The target is a 4-oxalocrotonate tautomerase domain-containing protein.

Target sequence: MDRPTHWTVRHFSQANPKGPGCDNVPALLRRLADAIEALGPAEIQDVVIESEMTEHGPWRSGTVYFHLPADKD

Starting nanobody, numbered sequentially along the chain: QVQLVESGGGLVQAGDSLRLSCAASGLTSSNYMLGWFRQAPGREREFVASIFRDDDDTYGTDSVKGRFAISRDNAKNTMYLQMNSLKPEDTAVYYCAAVGLDPGEGGGAYWGQGTQVTVSS

Here is the predicted structure of the unmutated complex.
Amino acid sequence: MDRPTHWTVRHFSQANPKGPGCDNVPALLRRLADAIEALGPAEIQDVVIESEMTEHGPWRSGTVYFHLPADKD
Amino acid sequence: QVQLVESGGGLVQAGDSLRLSCAASGLTSSNYMLGWFRQAPGREREFVASIFRDDDDTYGTDSVKGRFAISRDNAKNTMYLQMNSLKPEDTAVYYCAAVGLDPGEGGGAYWGQGTQVTVSS
Repeated sequence: MDRPTHWTVRHFSQANPKGPGCDNVPALLRRLADAIEALGPAEIQDVVIESEMTEHGPWRSGTVYFHLPADKD
Repeated sequence: QVQLVESGGGLVQAGDSLRLSCAASGLTSSNYMLGWFRQAPGREREFVASIFRDDDDTYGTDSVKGRFAISRDNAKNTMYLQMNSLKPEDTAVYYCAAVGLDPGEGGGAYWGQGTQVTVSS
């Protein structure tokens, strides 16, 4: 049965610092994983990694789109 | 820097109540989620309950529904977990966590050090 109450998609973003370390993909992924774990029972819709070129190389960021189950009191 | 400090754990008897507190400091985001997790010896850490700072939506795992209640006091930057009708299987280290939900700088996941709850039969 399709639930019409999947009604709020939330998101958050994490980014590497601009400057030295901006290109460190493993560090970004570890921070994203820690944040996803801390969301608890979230249903992850998408994880999107983006880059913007800077004078220190590619500046990496990620956005996690999610919702929490409709099973709330 | 963000700090989360749990308190209120202890040793109680089955059927008792206990209230945990999580005092948060250093959060620069106004949009975050706070949650409680627990880990019993030899088990993986599991989600217990969560609450968003900017609304009253709360979420709780099935095993604690009707017994535990999560709440917050935004003036004190403190989240609470009221635990009623405690059972020996609720014995665990309880951790609070925060996830910043604003885009850009300052977002992230933060964990407290944990507070022990022990429920004897």

All structures and binding changes described here are computed predictions, not measurements.

The V99R variant, mutated in CDR3, should bind the target less tightly than its parent, the starting nanobody. V99 packs against target F12, A38 and L39, whereas the arginine variant cannot be placed with confidence. A long, charged side chain probably suits this nonpolar patch poorly.

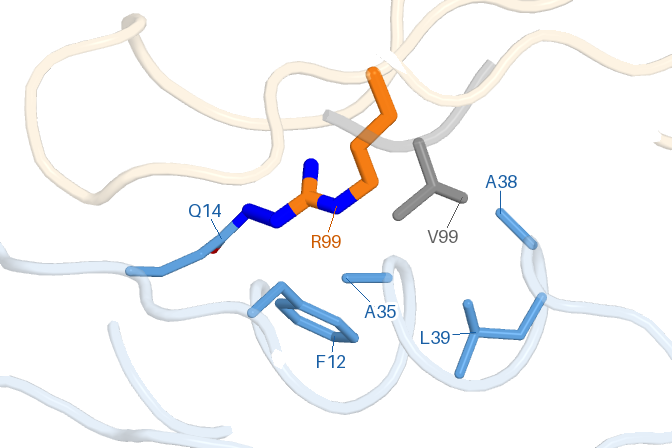
V99R beside target F12, A38 and L39, with the old side chain gray, the new one orange and target residues blue. Dashes in these pictures mark polar contacts in a single prediction; only those that persist from model to model count as bonds in the text.

The candidate with D57N in CDR2 is predicted to be comparable to the parent and is not kept. The mutation removes the charge that forms a salt bridge with target R10. That bridge may be dispensable, although the new pose is too uncertain to show what replaces it.

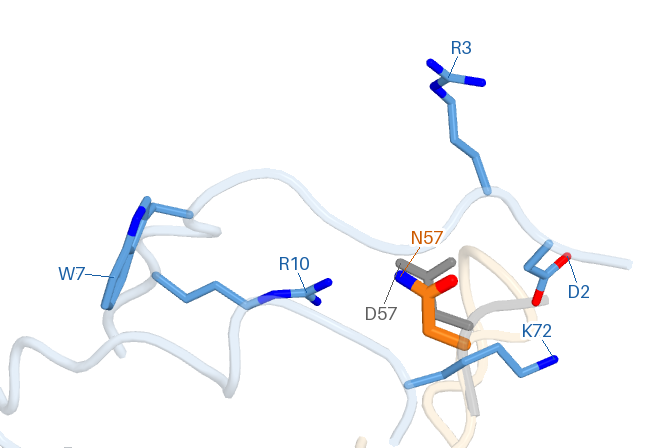
D57N with target R10 and K72.

With V99D and P103L in CDR3, the predicted grip on the target loosens. P103 only grazes target S13 in the parent, and no reliable pose emerges for the variant. A charge at the nonpolar site of V99 is again a plausible cause, but the leucine may contribute.

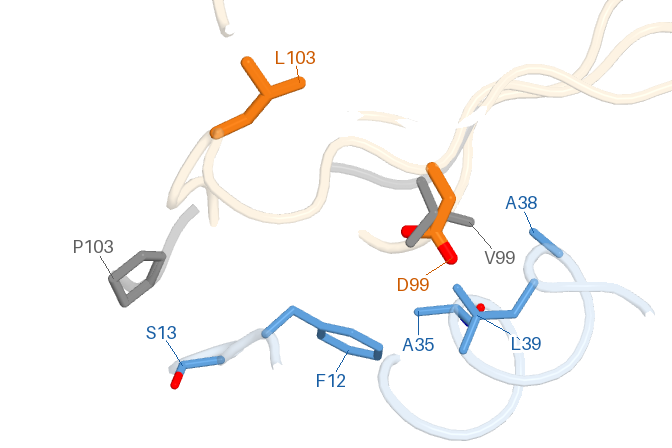
V99D and P103L with target F12, S13, A38 and L39.

If G108R is applied to CDR3, binding is expected to go up, and this candidate becomes the parent. G108 brushes target Q14, while the arginine makes no steady contact. Elsewhere, binder D54 gains a salt bridge to target R10, and the backbone of binder G106 hydrogen-bonds to target Q14. The benefit may be indirect, since replacing glycine restricts the shapes a loop can adopt.

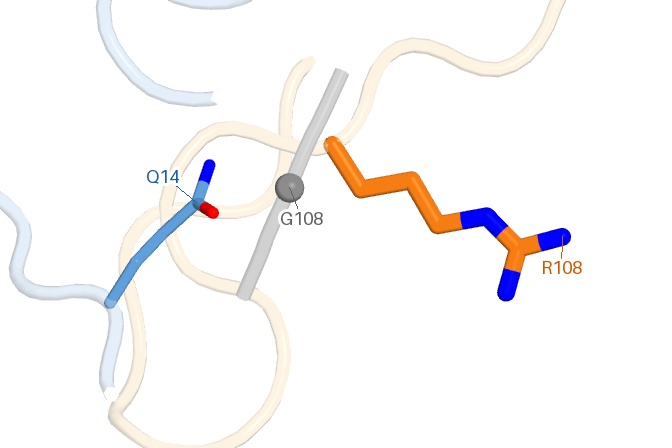
G108R with target Q14.

The variant combining F52L in CDR2 with G107P in CDR3 should bind less tightly than the parent. F52 packs against target R10 and L68, but leucine keeps only L68. Residue 107 trades light contact with target F12 and A35 for light contact with S13 and Q14. The pose shifts: despite new packing elsewhere, binder D54 and D55 lose their salt bridges to target R10, and binder L101 leaves target F12. Either mutation could be responsible.

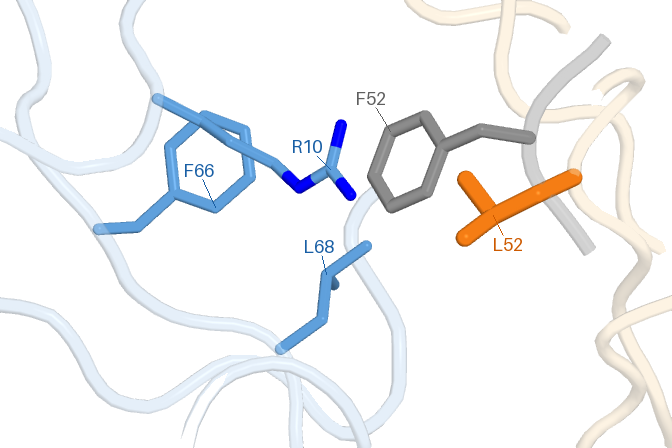
F52L with target R10, F66 and L68.

The candidate with G106D and G107L is a far weaker predicted binder than the parent, and its placement is uncertain. In the parent, the G106 backbone bonds to target Q14, and G107 lies lightly against target F12 and A35. Adding side chains to both glycines may crowd or distort this part of CDR3.

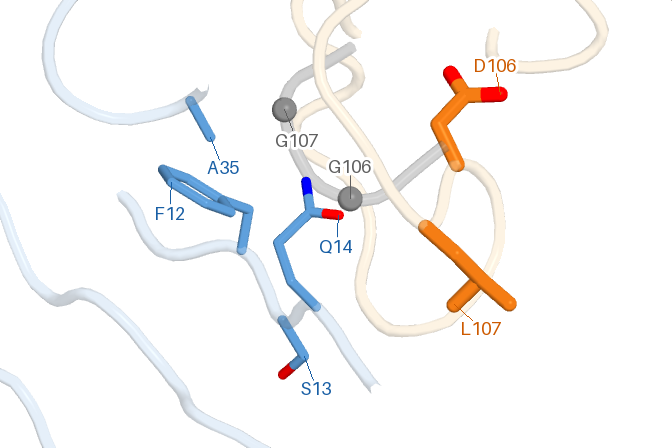
G106D and G107L with target F12, Q14 and A35.

With P103S and G107P, the modelled grip tightens, and both mutations are carried forward. S103 touches target S13 lightly, where proline had no steady contact, and P107 packs against R31 on the target helix. Binder G106 loses its bond to target Q14, but binder D102 and G104 gain backbone-to-backbone hydrogen bonds with target S13. Moving the proline may let CDR3 lie along the target strand. Because G107P also appeared in a weaker candidate, its value probably depends on the accompanying mutation.

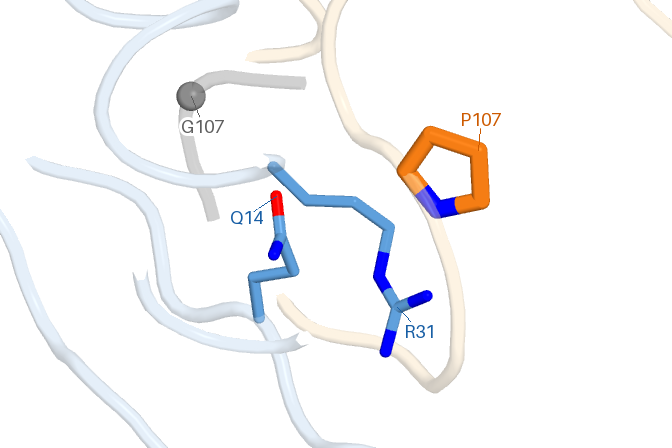
G107P with target Q14 and R31, the old binder laid onto the new pose.

If D55S in CDR2 and E105V in CDR3 are applied, predicted binding stays flat, so the parent is retained. Serine gives up the salt bridge to target R10 and scarcely reaches it. Valine keeps the glutamate's packing on target P17 but loses its contact with target W59 and its hydrogen bond to the target K18 backbone. These contacts may matter little, or opposing effects may cancel.

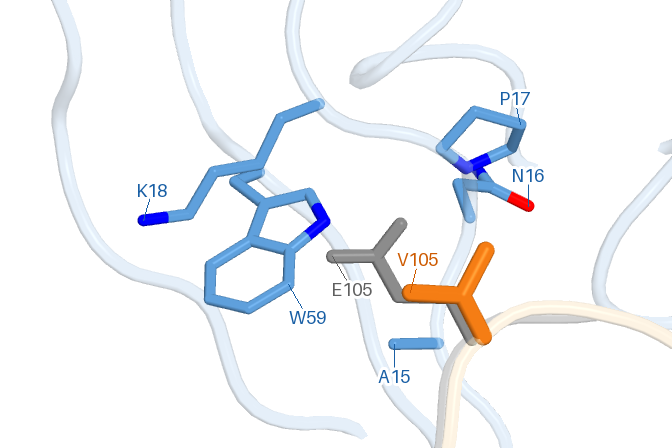
E105V with target P17, K18 and W59.

The variant with E105R and P107H should bind far less tightly than the parent. It reverses the charge beside target P17, K18 and W59 and replaces the proline resting on target R31. No dependable pose results, so repulsion from the target lysine and loss of loop rigidity are only possible explanations.

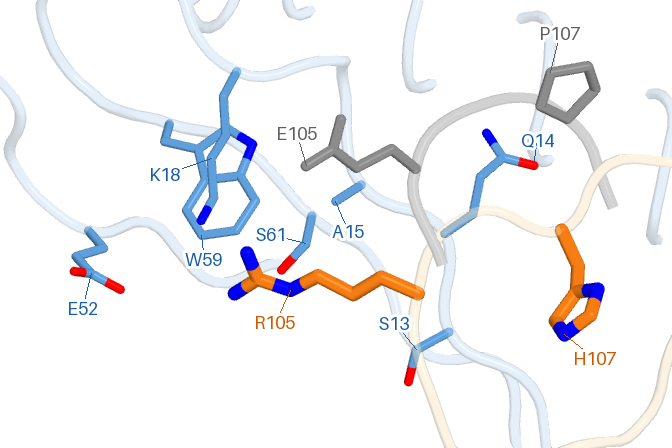
E105R and P107H with target Q14, K18 and W59, the variant laid onto the earlier design's pose.

The candidate carrying L101A, D102Y and S103D is also predicted to be far weaker than the parent. These CDR3 positions normally supply packing on target F66, a backbone bond to target S13 and a light touch on that same serine. Alanine removes nonpolar bulk, while the other mutations may disturb the loop's fit. The variant cannot be confidently positioned, and the effects cannot be separated.

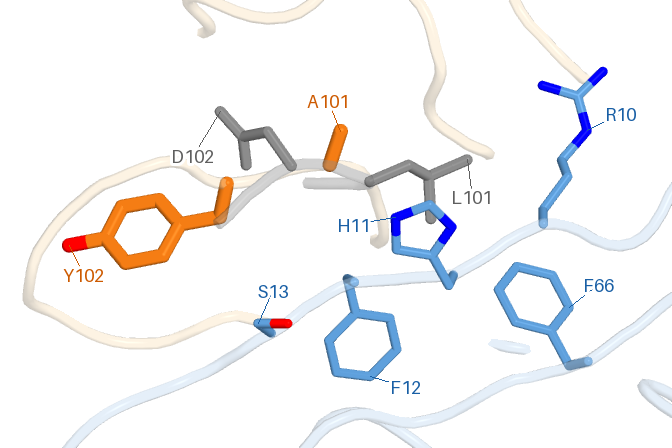
L101A and D102Y with target F12, S13 and F66, the variant laid onto the earlier design's pose.

With M33T in CDR1 and G100N and E105V in CDR3, the predicted grip tightens, giving a new parent. M33 packs on target L39 and L68, whereas threonine only skims A38 and L39. N100 loses the glycine's faint contact with target F12, and V105 again keeps only target P17. Binder D102 also loses its backbone bond to target S13.

The gains lie in CDR2, where D57 packs and forms a salt bridge with target K72, and T58 makes a backbone-to-backbone bond with target D73. The mutations may let the nanobody settle against the target's tail, though none can be credited alone.

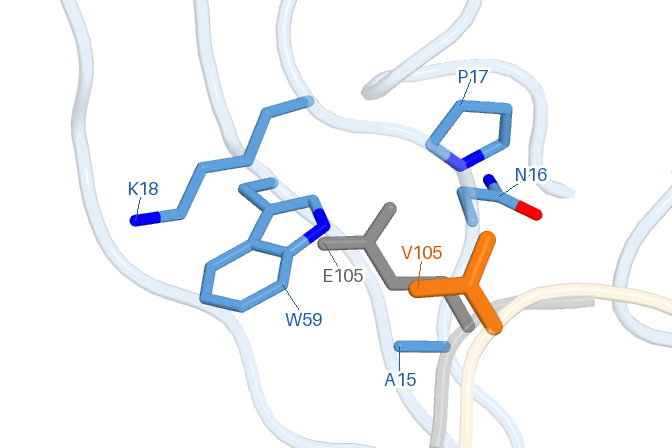
E105V with target P17, K18 and W59.

If T58S, Y59N and L101M are applied, binding is expected to go down. In CDR2, S58 loses the bond to target D73. Y59 spans target P41, L68, P69 and K72, but the smaller asparagine reaches only the prolines. Since M101 preserves the leucine's packing on target F12 and F66, the CDR2 losses are the likelier cause.

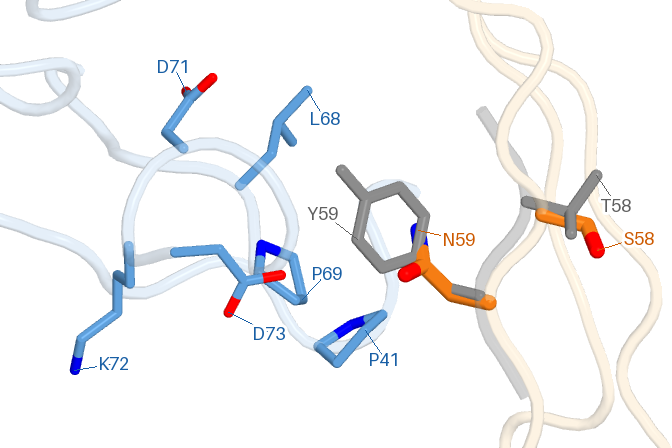
T58S and Y59N with target P41, L68, P69, K72 and D73.

The variant with R53L and D55S in CDR2 should bind more tightly than the parent, and it takes the parent's place. Neither position contacts the target steadily before or after mutation. Binder N31 gains a hydrogen bond to target R10, while binder R108 loses a backbone bond to target Q14. These contacts do not clearly explain the improvement.

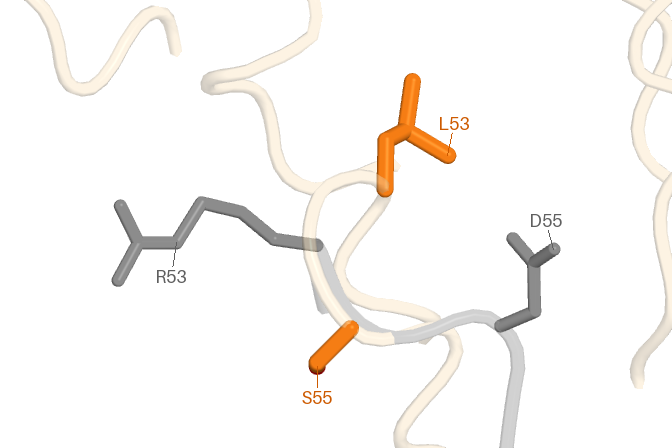
R53L and D55S, the old binder laid onto the new pose, with no target residue close enough to be drawn.

The candidate with S30D in CDR1 is comparable to the parent in predicted binding and is set aside. Neither side chain engages the target. The salt bridge between binder K65 and target D71 disappears at no evident cost, suggesting that it is not essential.

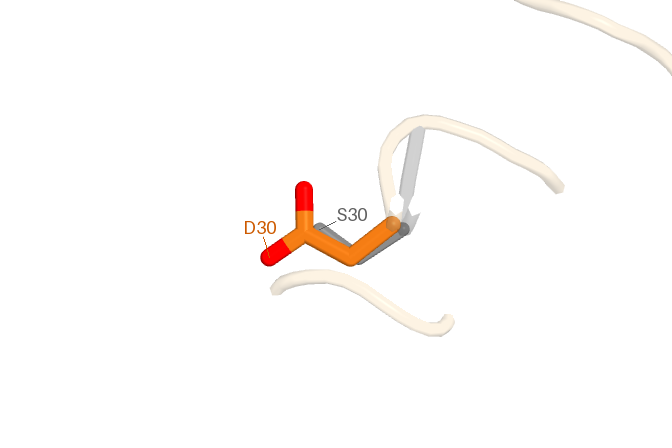
S30D, with no target residue close enough to be drawn.

With V99T and S103L, the computed grip loosens greatly and the pose becomes uncertain. Threonine resembles valine in shape but brings a hydroxyl to the site on target A38 and L39. Leucine removes the hydroxyl of S103, which by now packs on target S13 and hydrogen-bonds to its backbone. Either change in polarity could be costly.

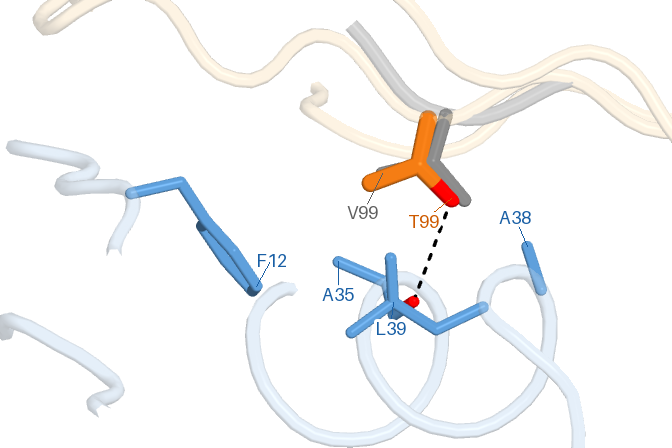
V99T with target F12, A35, A38 and L39.

If G106R is applied, predicted binding goes down sharply. The glycine makes a backbone-to-backbone bond with target A15, whereas arginine merely grazes target Q14. Binder S103 and G104 also lose their bonds to target S13. Together with the earlier candidate containing G106D, this suggests that the loop needs glycine here to lie against the strand.

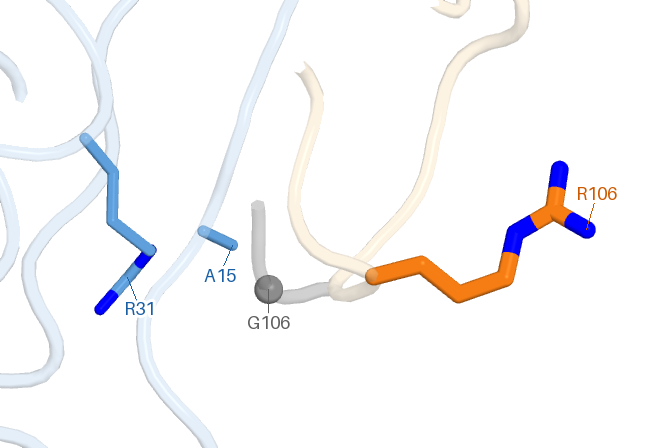
G106R with target A15 and R31.

The V99I variant should bind far less tightly than the parent. Isoleucine retains target A38 and L39 and also reaches F12 and A35, while binder R108 regains its backbone bond to target Q14. The added contacts do not account for the loss. Considering all the replacements at 99, the site may demand valine's size as well as its nonpolar character.

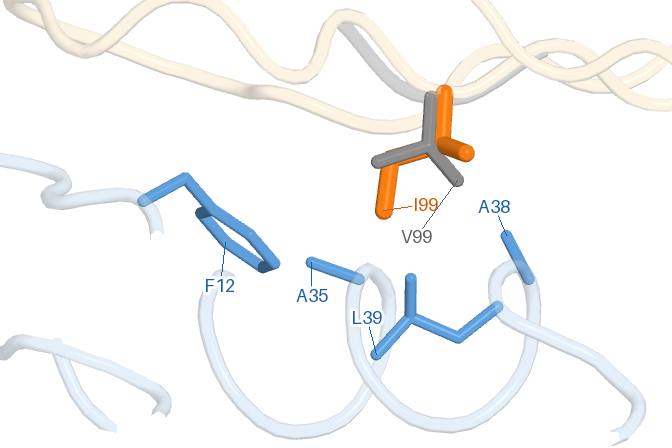
V99I with target F12, A35, A38 and L39.

The candidate with L101F is a much weaker predicted binder than the parent. Leucine packs on target F12 and F66; phenylalanine keeps F12 but exchanges F66 for R10. Binder N31 also loses its hydrogen bond to target R10. The rigid ring may not fit the space that leucine and methionine can occupy.

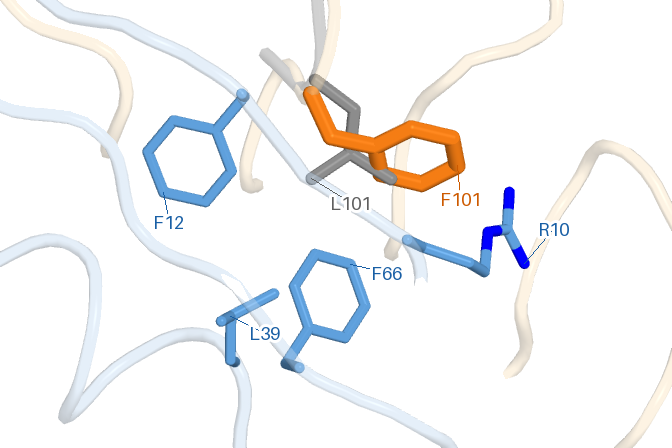
L101F with target R10, F12 and F66.

With S50G and F52P in CDR2, the predicted grip loosens. Glycine loses the serine's slight contact with target P41, and proline hardly reaches target L68, on which F52 packs. Binder R108 regains its bond to target Q14, but binder N31 and D54 let go of target R10, and binder T58 releases target D73. The pair probably reshapes CDR2 as well as removing aromatic packing.

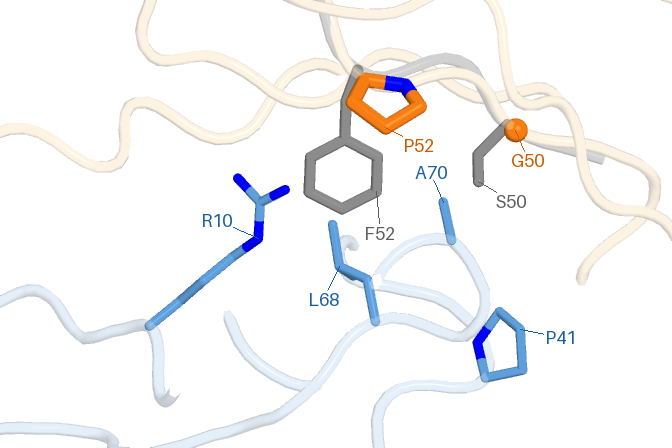
S50G and F52P with target R10, P41 and L68.

The best design overall carries M33T, R53L, D55S, G100N, P103S, E105V, G107P and G108R. It is predicted to bind far better than the starting nanobody, with moderate confidence in the modelled interface.

Final sequence: QVQLVESGGGLVQAGDSLRLSCAASGLTSSNYTLGWFRQAPGREREFVASIFLDSDDTYGTDSVKGRFAISRDNAKNTMYLQMNSLKPEDTAVYYCAAVNLDSGVGPRAYWGQGTQVTVSS

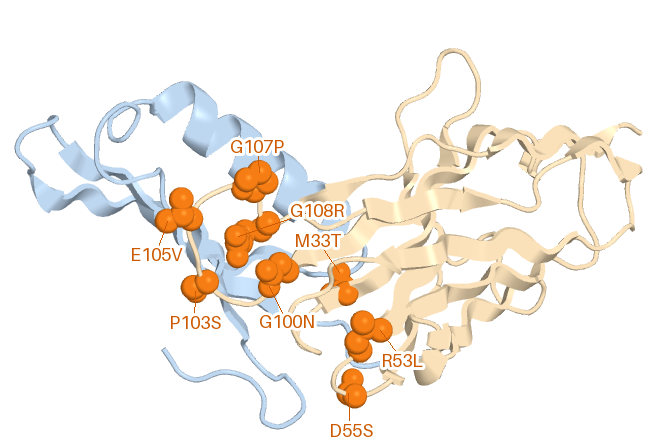
The final complex, with the target pale blue, the binder pale orange and side chains that differ from the start shown as orange spheres.

Against this target, the predictions favor closely fitted nonpolar side chains in CDR3: valine at 99 against target A38 and L39, and leucine at 101 against target F12 and F66. They also favor a loop that hydrogen-bonds along target S13 and A15 through S103, G104 and G106. Binder P107 rests on target R31, and R108, the only mutation to improve predicted binding by itself, ends up against target F12 and Q14.

In CDR2, the preferred design keeps aromatic F52 and Y59 on the surface around target L68, with D57 and T58 holding the target's tail at K72 and D73. Binder N31 and D54 supply polar partners for target R10. Framework residues F37, F47 and W111 cover the end of the target helix and the adjoining loop.

The clearest changes to avoid are added charge or bulk at 99, phenylalanine at 101 and loss of the glycine at 106. Smaller residues at 52 and 59 and leucine at 103 also appear unfavorable, although these were tested only alongside other mutations.